# Guess the Outcome: Edits to a Binder for a Winged Helix-Turn-Helix Protein

The target is a winged helix-turn-helix domain-containing protein from Micrococcales.

Target sequence: MPNWEGFMIPTLRVLDDGIVRHWREFQPLVADAARLTETQKQEMLPSGSQVKYENRIGWAVSFLTNVGALSRPKRGHYTITDAGRQLISLFPGGVRERDIRRAPGWLRGVR

Starting binder sequence: NLTPKEKLRKLGEKLEGKMTPEQRAEFEKYQPKILKLDPFDIETFLRHVEHIEDPKTIIDFMASFLEEKAESAQ

The structures and binding effects described here are all computed, not measured; plausible as they may be, they are predictions only.

1. Would Glu68 to Met, in helix 4 of the binder, be considered an affinity-maturing change to the starting design, which is the first current lead? Result: Yes, it is predicted to mature affinity, and the edit is carried forward. The binder's Glu68 forms a salt bridge with target Arg56, hydrogen-bonds to the backbone of target Trp4, and lies against both residues. Met68 gives up the polar contacts and rests on target Trp4 and Trp59 instead. A likely reason is that an apolar side chain suits these two tryptophans better than a charged one.

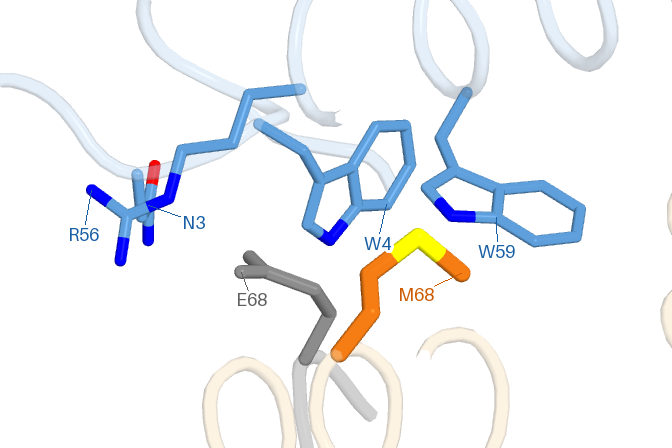
Glu68 to Met on the binder, with the old side chain in gray, the new one in orange, and target residues Asn3, Trp4, Arg56 and Trp59 in blue. Dashes in these pictures mark polar contacts in a single prediction; only those that persist from model to model count as bonds in the text.

2. What happens to binding of the target when the binder carries His51 to Glu, in the loop after helix 3? Result: Binding probably stays level, so the current lead is unchanged. His51 lies against target Arg75. Glu51 keeps that contact and adds salt bridges with target Arg72 and Arg75. Opposite charges should attract here, yet no gain is predicted, and the contacts do not explain why.

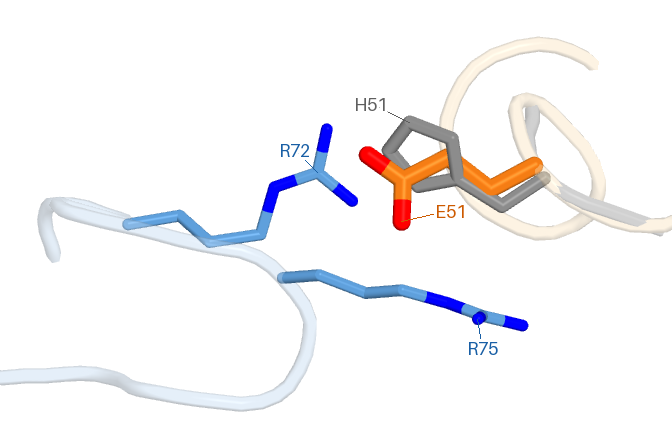
His51 to Glu on the binder, with target residues Arg72 and Arg75.

3. Would you keep the Phe45 to Tyr mutant, altered in helix 3 of the binder, or drop it? Result: Either way; binding is not expected to shift, and the current lead keeps Phe45. Both side chains rest on target Trp59, and the binder's Phe40 also picks up a contact with target Arg108. The level result may reflect that tyrosine keeps the aromatic ring facing Trp59.

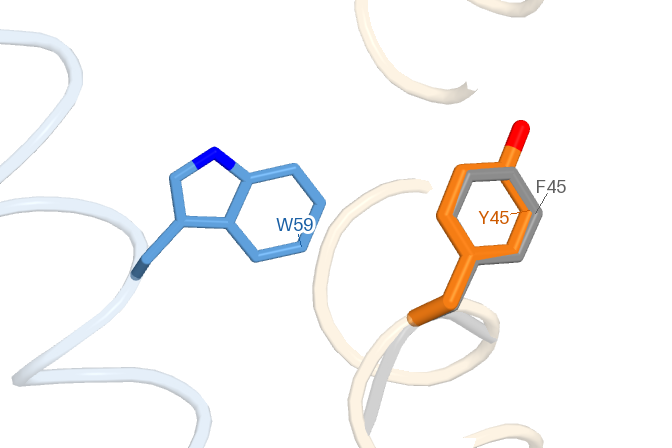
Phe45 to Tyr on the binder, with target residue Trp59.

4. Would Glu43 to Gln in helix 3 together with Lys69 to Arg in helix 4 be considered an affinity-maturing change? Result: Yes, the pair is predicted to mature affinity, and both edits join the current lead. Glu43 only lies against target Asn66, whereas Gln43 also hydrogen-bonds to it. Arg69 keeps the pattern of Lys69: a salt bridge with target Glu97, with the like-charged target Arg101 nearby. The backbone of the binder's His51 also gains a hydrogen bond to target Arg75. The new Asn66 bond may help, but the edits arrive together, so neither can be given the credit.

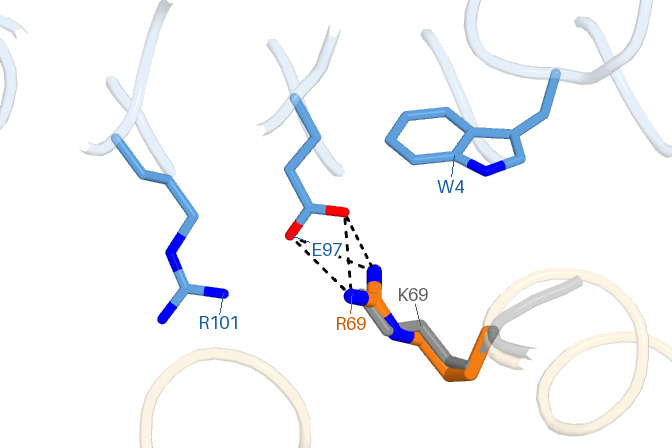
Lys69 to Arg on the binder, with target residues Trp4, Glu97 and Arg101.

5. What happens to binding of the target when the binder carries Gln43 to Asn? Result: Binding probably stays level, and the current lead keeps Gln43. Gln43 both hydrogen-bonds to target Asn66 and lies against it. The shorter Asn43 keeps the hydrogen bond but loses the packing. Perhaps the retained polar contact is enough to hold binding steady.

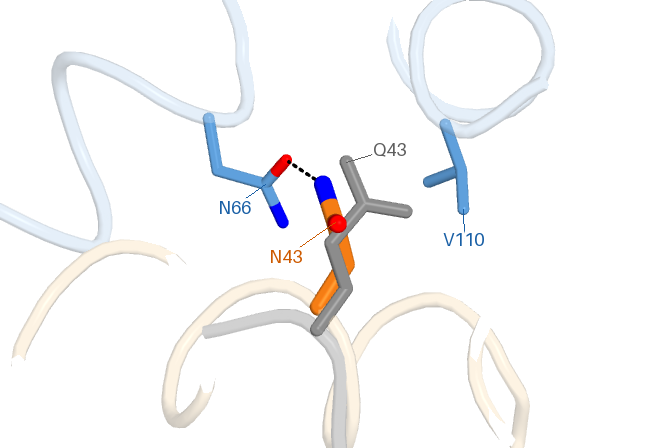
Gln43 to Asn on the binder, with target residues Asn66 and Val110.

6. Would you keep the Phe65 to Met mutant, altered in helix 4 of the binder, or drop it? Result: Drop it; binding is predicted to suffer badly, and the current lead keeps Phe65. Both side chains lie against target Trp59, and the binder's Ser64 even gains a contact with that tryptophan. The contact list therefore does not account for the large loss. One plausible inference is that Met65, though apolar, lacks the aromatic ring that Phe65 offers Trp59.

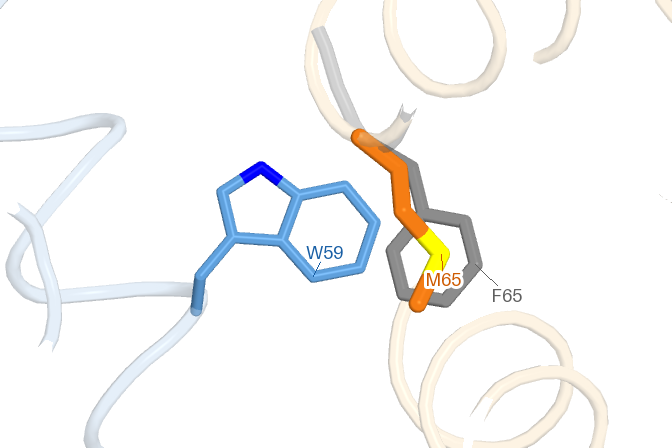
Phe65 to Met on the binder, with target residue Trp59.

7. Would Phe40 to Met, in helix 3 of the binder, be considered an affinity-maturing change? Result: No, it is predicted to erode affinity, and the current lead keeps Phe40. Phe40 rests against target Phe63, Asn66, Val67, Arg101 and Trp106, and its backbone hydrogen-bonds to Asn66. Met40 touches only Phe63, Val67 and Arg101, and the backbone bond from His51 to target Arg75 also disappears. The narrower set of contacts probably contributes to the loss.

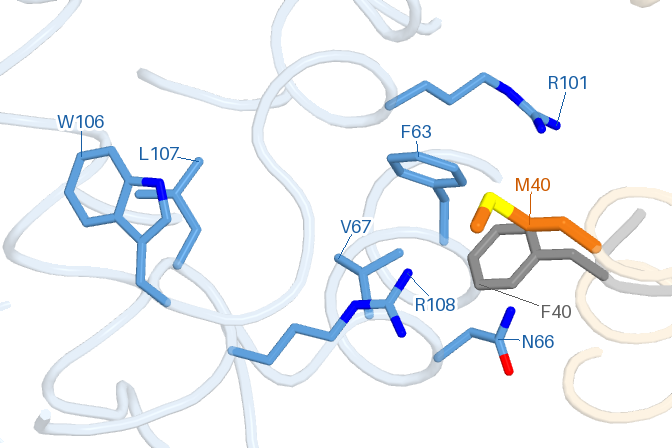
Phe40 to Met on the binder, with target residues Phe63, Asn66, Val67, Arg101, Trp106, Leu107 and Arg108.

8. What happens to binding of the target when the binder carries Arg47 to Phe, in helix 3? Result: Binding probably improves, and Phe47 enters the current lead. Arg47 lies against target Thr65 and Asn66, close to the like-charged target Arg72. Phe47 rests on target Ser62, Thr65 and Arg72, while the backbone hydrogen bond from the binder's Phe40 to Asn66 is lost. Removing a positive charge from beside Arg72 is a reasonable explanation for the gain.

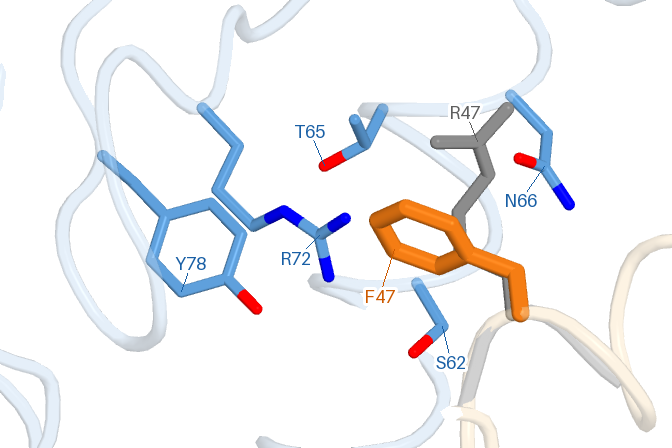
Arg47 to Phe on the binder, with target residues Ser62, Thr65, Asn66, Arg72 and Tyr78.

9. Would you keep the Phe40 to Ile mutant or drop it? Result: Drop it; binding is predicted to suffer, and Phe40 stays in the current lead. In this lead, Phe40 lies against target Phe63, Asn66, Val67, Arg101 and Val110. Ile40 rests only on target Leu107, though its backbone hydrogen-bonds to Asn66. Gln43 gains packing on Asn66, but Asp60, Met68 and Ser72 of the binder lose hydrogen bonds to target Ser49, Trp4 and Glu97 respectively. The smaller, non-aromatic side chain probably fills this site less well.

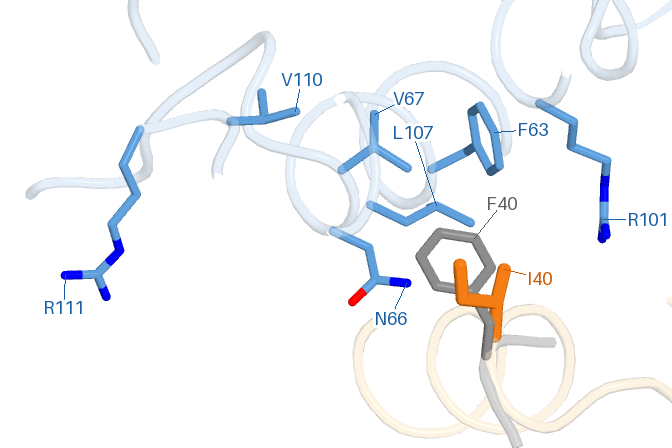
Phe40 to Ile on the binder, with target residues Phe63, Asn66, Val67, Arg101, Leu107, Val110 and Arg111.

10. Would Glu50 to Lys, in the loop after helix 3, be considered an affinity-maturing change? Result: No, it is predicted to erode affinity, and the current lead keeps Glu50. Glu50 forms a salt bridge with target Arg72. Lys50 instead places a second positive charge near that arginine, so attraction probably gives way to repulsion.

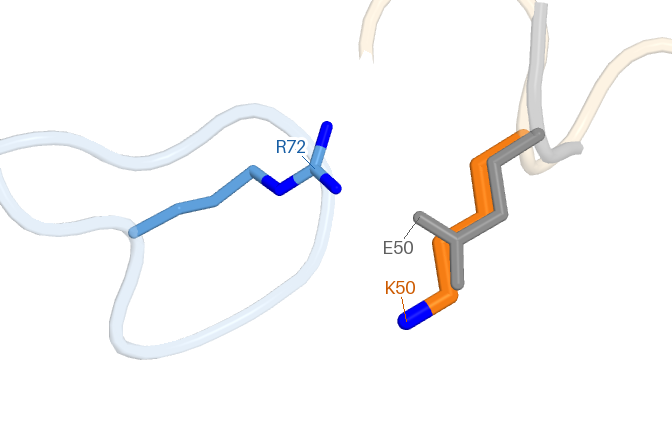
Glu50 to Lys on the binder, with target residue Arg72.

11. What happens to binding of the target when the binder carries Asp41 to Lys, in helix 3? Result: Binding probably stays level, and the current lead keeps Asp41. Asp41 forms a salt bridge with target Arg101 but also sits near the like-charged target Glu97. Lys41 loses the bridge and sits near the like-charged Arg101. Hydrogen bonds from His51, Asp60 and Met68 to the target vanish too. Escaping the repulsion from Glu97 may offset some of this, but the contacts do not fully explain the level result.

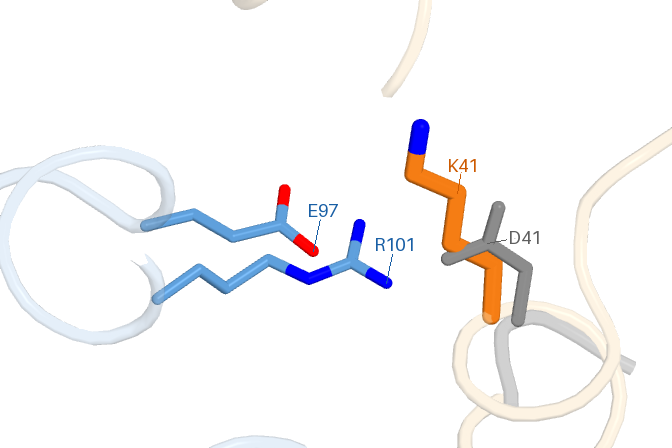
Asp41 to Lys on the binder, with target residues Glu97 and Arg101.

12. Would you keep the mutant that combines His48 to Ala in helix 3 with His51 to Glu in the following loop, or drop it? Result: Drop it; binding is predicted to suffer badly, and both histidines stay in the current lead. His48 lies against target Gly58, Trp59 and Ser62 and hydrogen-bonds to Ser62; Ala48 keeps only the Trp59 contact. Glu51 forms a salt bridge with target Arg75 and hydrogen-bonds to target Trp23 and to the backbone of target Gly76. Since His51 to Glu alone is level in an earlier lead, losing the His48 side chain is the likelier cause, though this pair does not prove it.

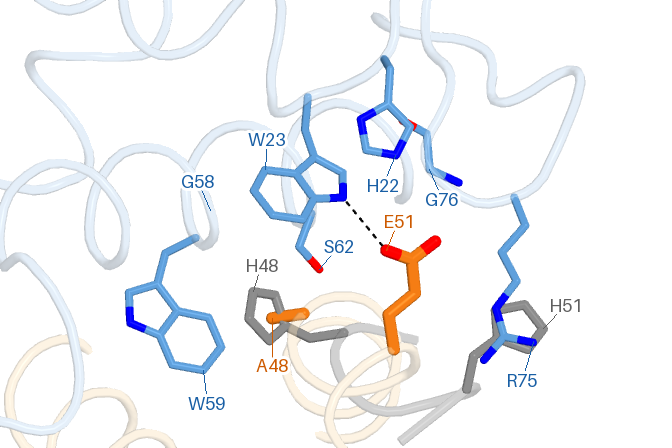
His48 to Ala and His51 to Glu on the binder, with target residues His22, Trp23, Gly58, Trp59, Ser62, Arg75 and Gly76.

13. Would His48 to Leu be considered an affinity-maturing change? Result: No, it is predicted to erode affinity severely, and the current lead keeps His48. Leu48 still rests on target Gly58 and Trp59, and its backbone hydrogen-bonds to Ser62, but it cannot replace the polar side chain of His48. The binder's Phe45 and Phe61 also lose their contacts with Trp59. Apolar bulk alone apparently does not satisfy this spot.

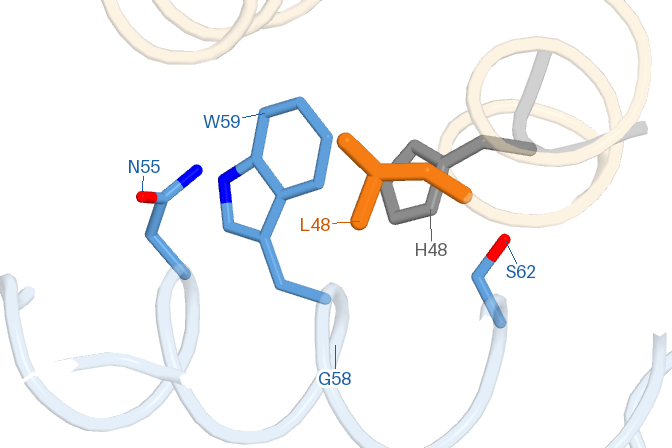
His48 to Leu on the binder, with target residues Asn55, Gly58, Trp59 and Ser62.

14. What happens to binding of the target when the binder carries Lys56 to Gln, in helix 4? Result: Binding probably stays level, and the current lead keeps Lys56. Lys56 makes only a marginal contact with target Ser49, and Gln56 makes no lasting one. With so little at stake, a level result is unsurprising.

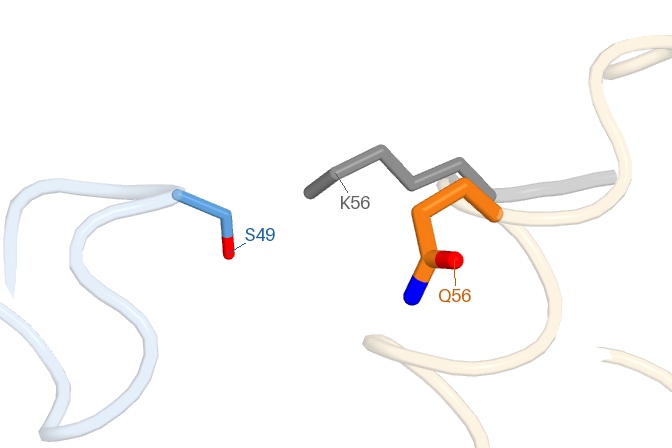
Lys56 to Gln on the binder, with target residue Ser49.

15. Would you keep the Phe45 to Val mutant or drop it? Result: Drop it; binding is predicted to suffer badly, and the current lead keeps Phe45. Val45 still touches target Trp59, and the binder's Thr44 now does too, but Asp60, Met68 and Ser72 lose hydrogen bonds to the target. The likely problem is the loss of the aromatic ring, which Tyr45 retains at no predicted cost.

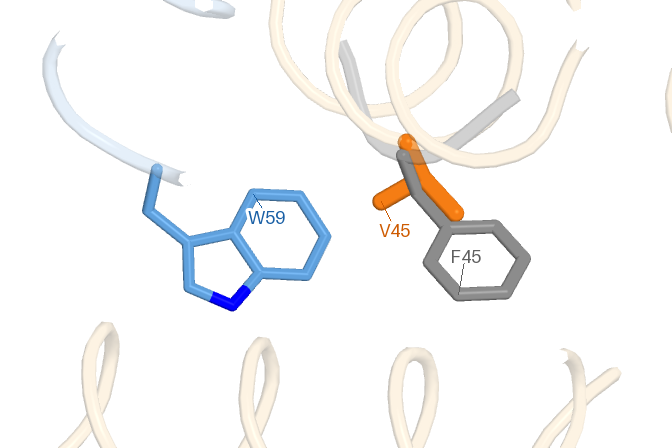
Phe45 to Val on the binder, with target residue Trp59.

16. Would Phe47 to Ile be considered an affinity-maturing change? Result: Yes, it is predicted to mature affinity, and Ile47 enters the current lead. Phe47 lies against target Ser62, Thr65 and Arg72. Ile47 rests on Ser62, Thr65 and Asn66, and its backbone hydrogen-bonds to Arg72. Elsewhere, Phe40 and His48 gain hydrogen bonds to the target, while Asp60 and Met68 each lose one. The position evidently does not need an aromatic ring; a compact apolar side chain may simply suit it better.

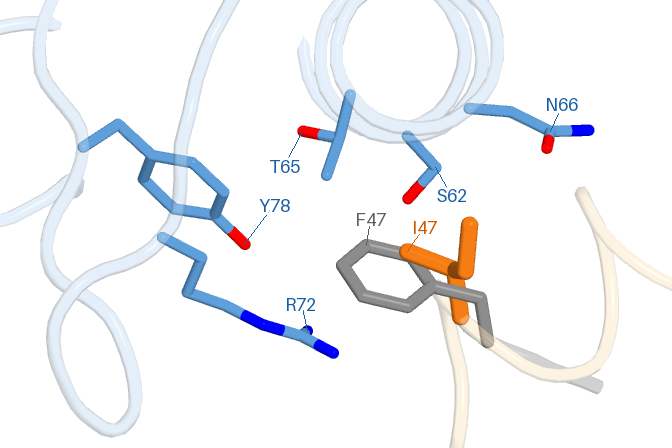
Phe47 to Ile on the binder, with target residues Ser62, Thr65, Asn66, Arg72 and Tyr78.

The last current lead is the overall best. It carries Glu43 to Gln, Arg47 to Ile, Glu68 to Met and Lys69 to Arg, and is predicted to bind far better than the starting design.

Final binder sequence: NLTPKEKLRKLGEKLEGKMTPEQRAEFEKYQPKILKLDPFDIQTFLIHVEHIEDPKTIIDFMASFLEMRAESAQ

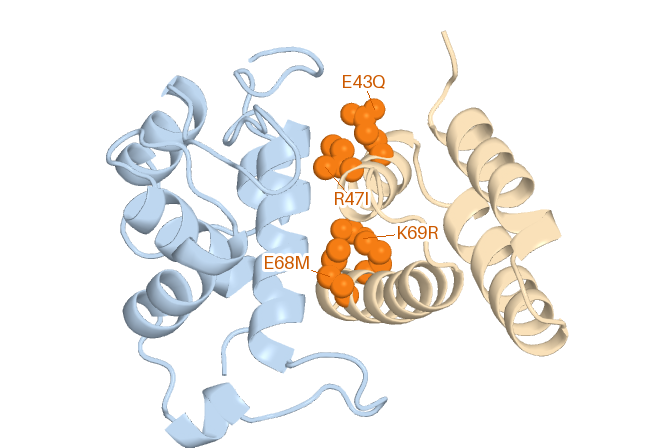
The whole final complex, with the target in pale blue, the binder in pale orange, and the side chains that differ from the start as orange spheres.

What this target wants from a binder

The predictions favor building around target Trp59. Binder positions 45 and 65 face it and call for aromatic side chains: Phe or Tyr serves at 45, and Phe at 65, while Val at 45 and Met at 65 are costly. Position 40, set among target Phe63, Asn66, Val67 and Arg101, also favors Phe over Met or Ile. Position 48 wants His, whose side chain both packs and hydrogen-bonds near Gly58 and Ser62; Leu fails there, and Ala fails when paired with an edit at 51.

Apolar side chains are favored at 68, against target Trp4 and Trp59, and at 47, where Ile is preferred to Phe and Phe to Arg. Near target Arg72, position 50 should stay negative, and a Lys there is best avoided. Extra charge pairing is no guarantee of a gain, since Glu at 51 adds salt bridges without predicted benefit. Position 41 tolerates even a reversal of charge, and 56 matters little.

Gln at 43 and Arg at 69 are favored only as a pair, so their separate worth is unknown, though Asn does as well as Gln at 43.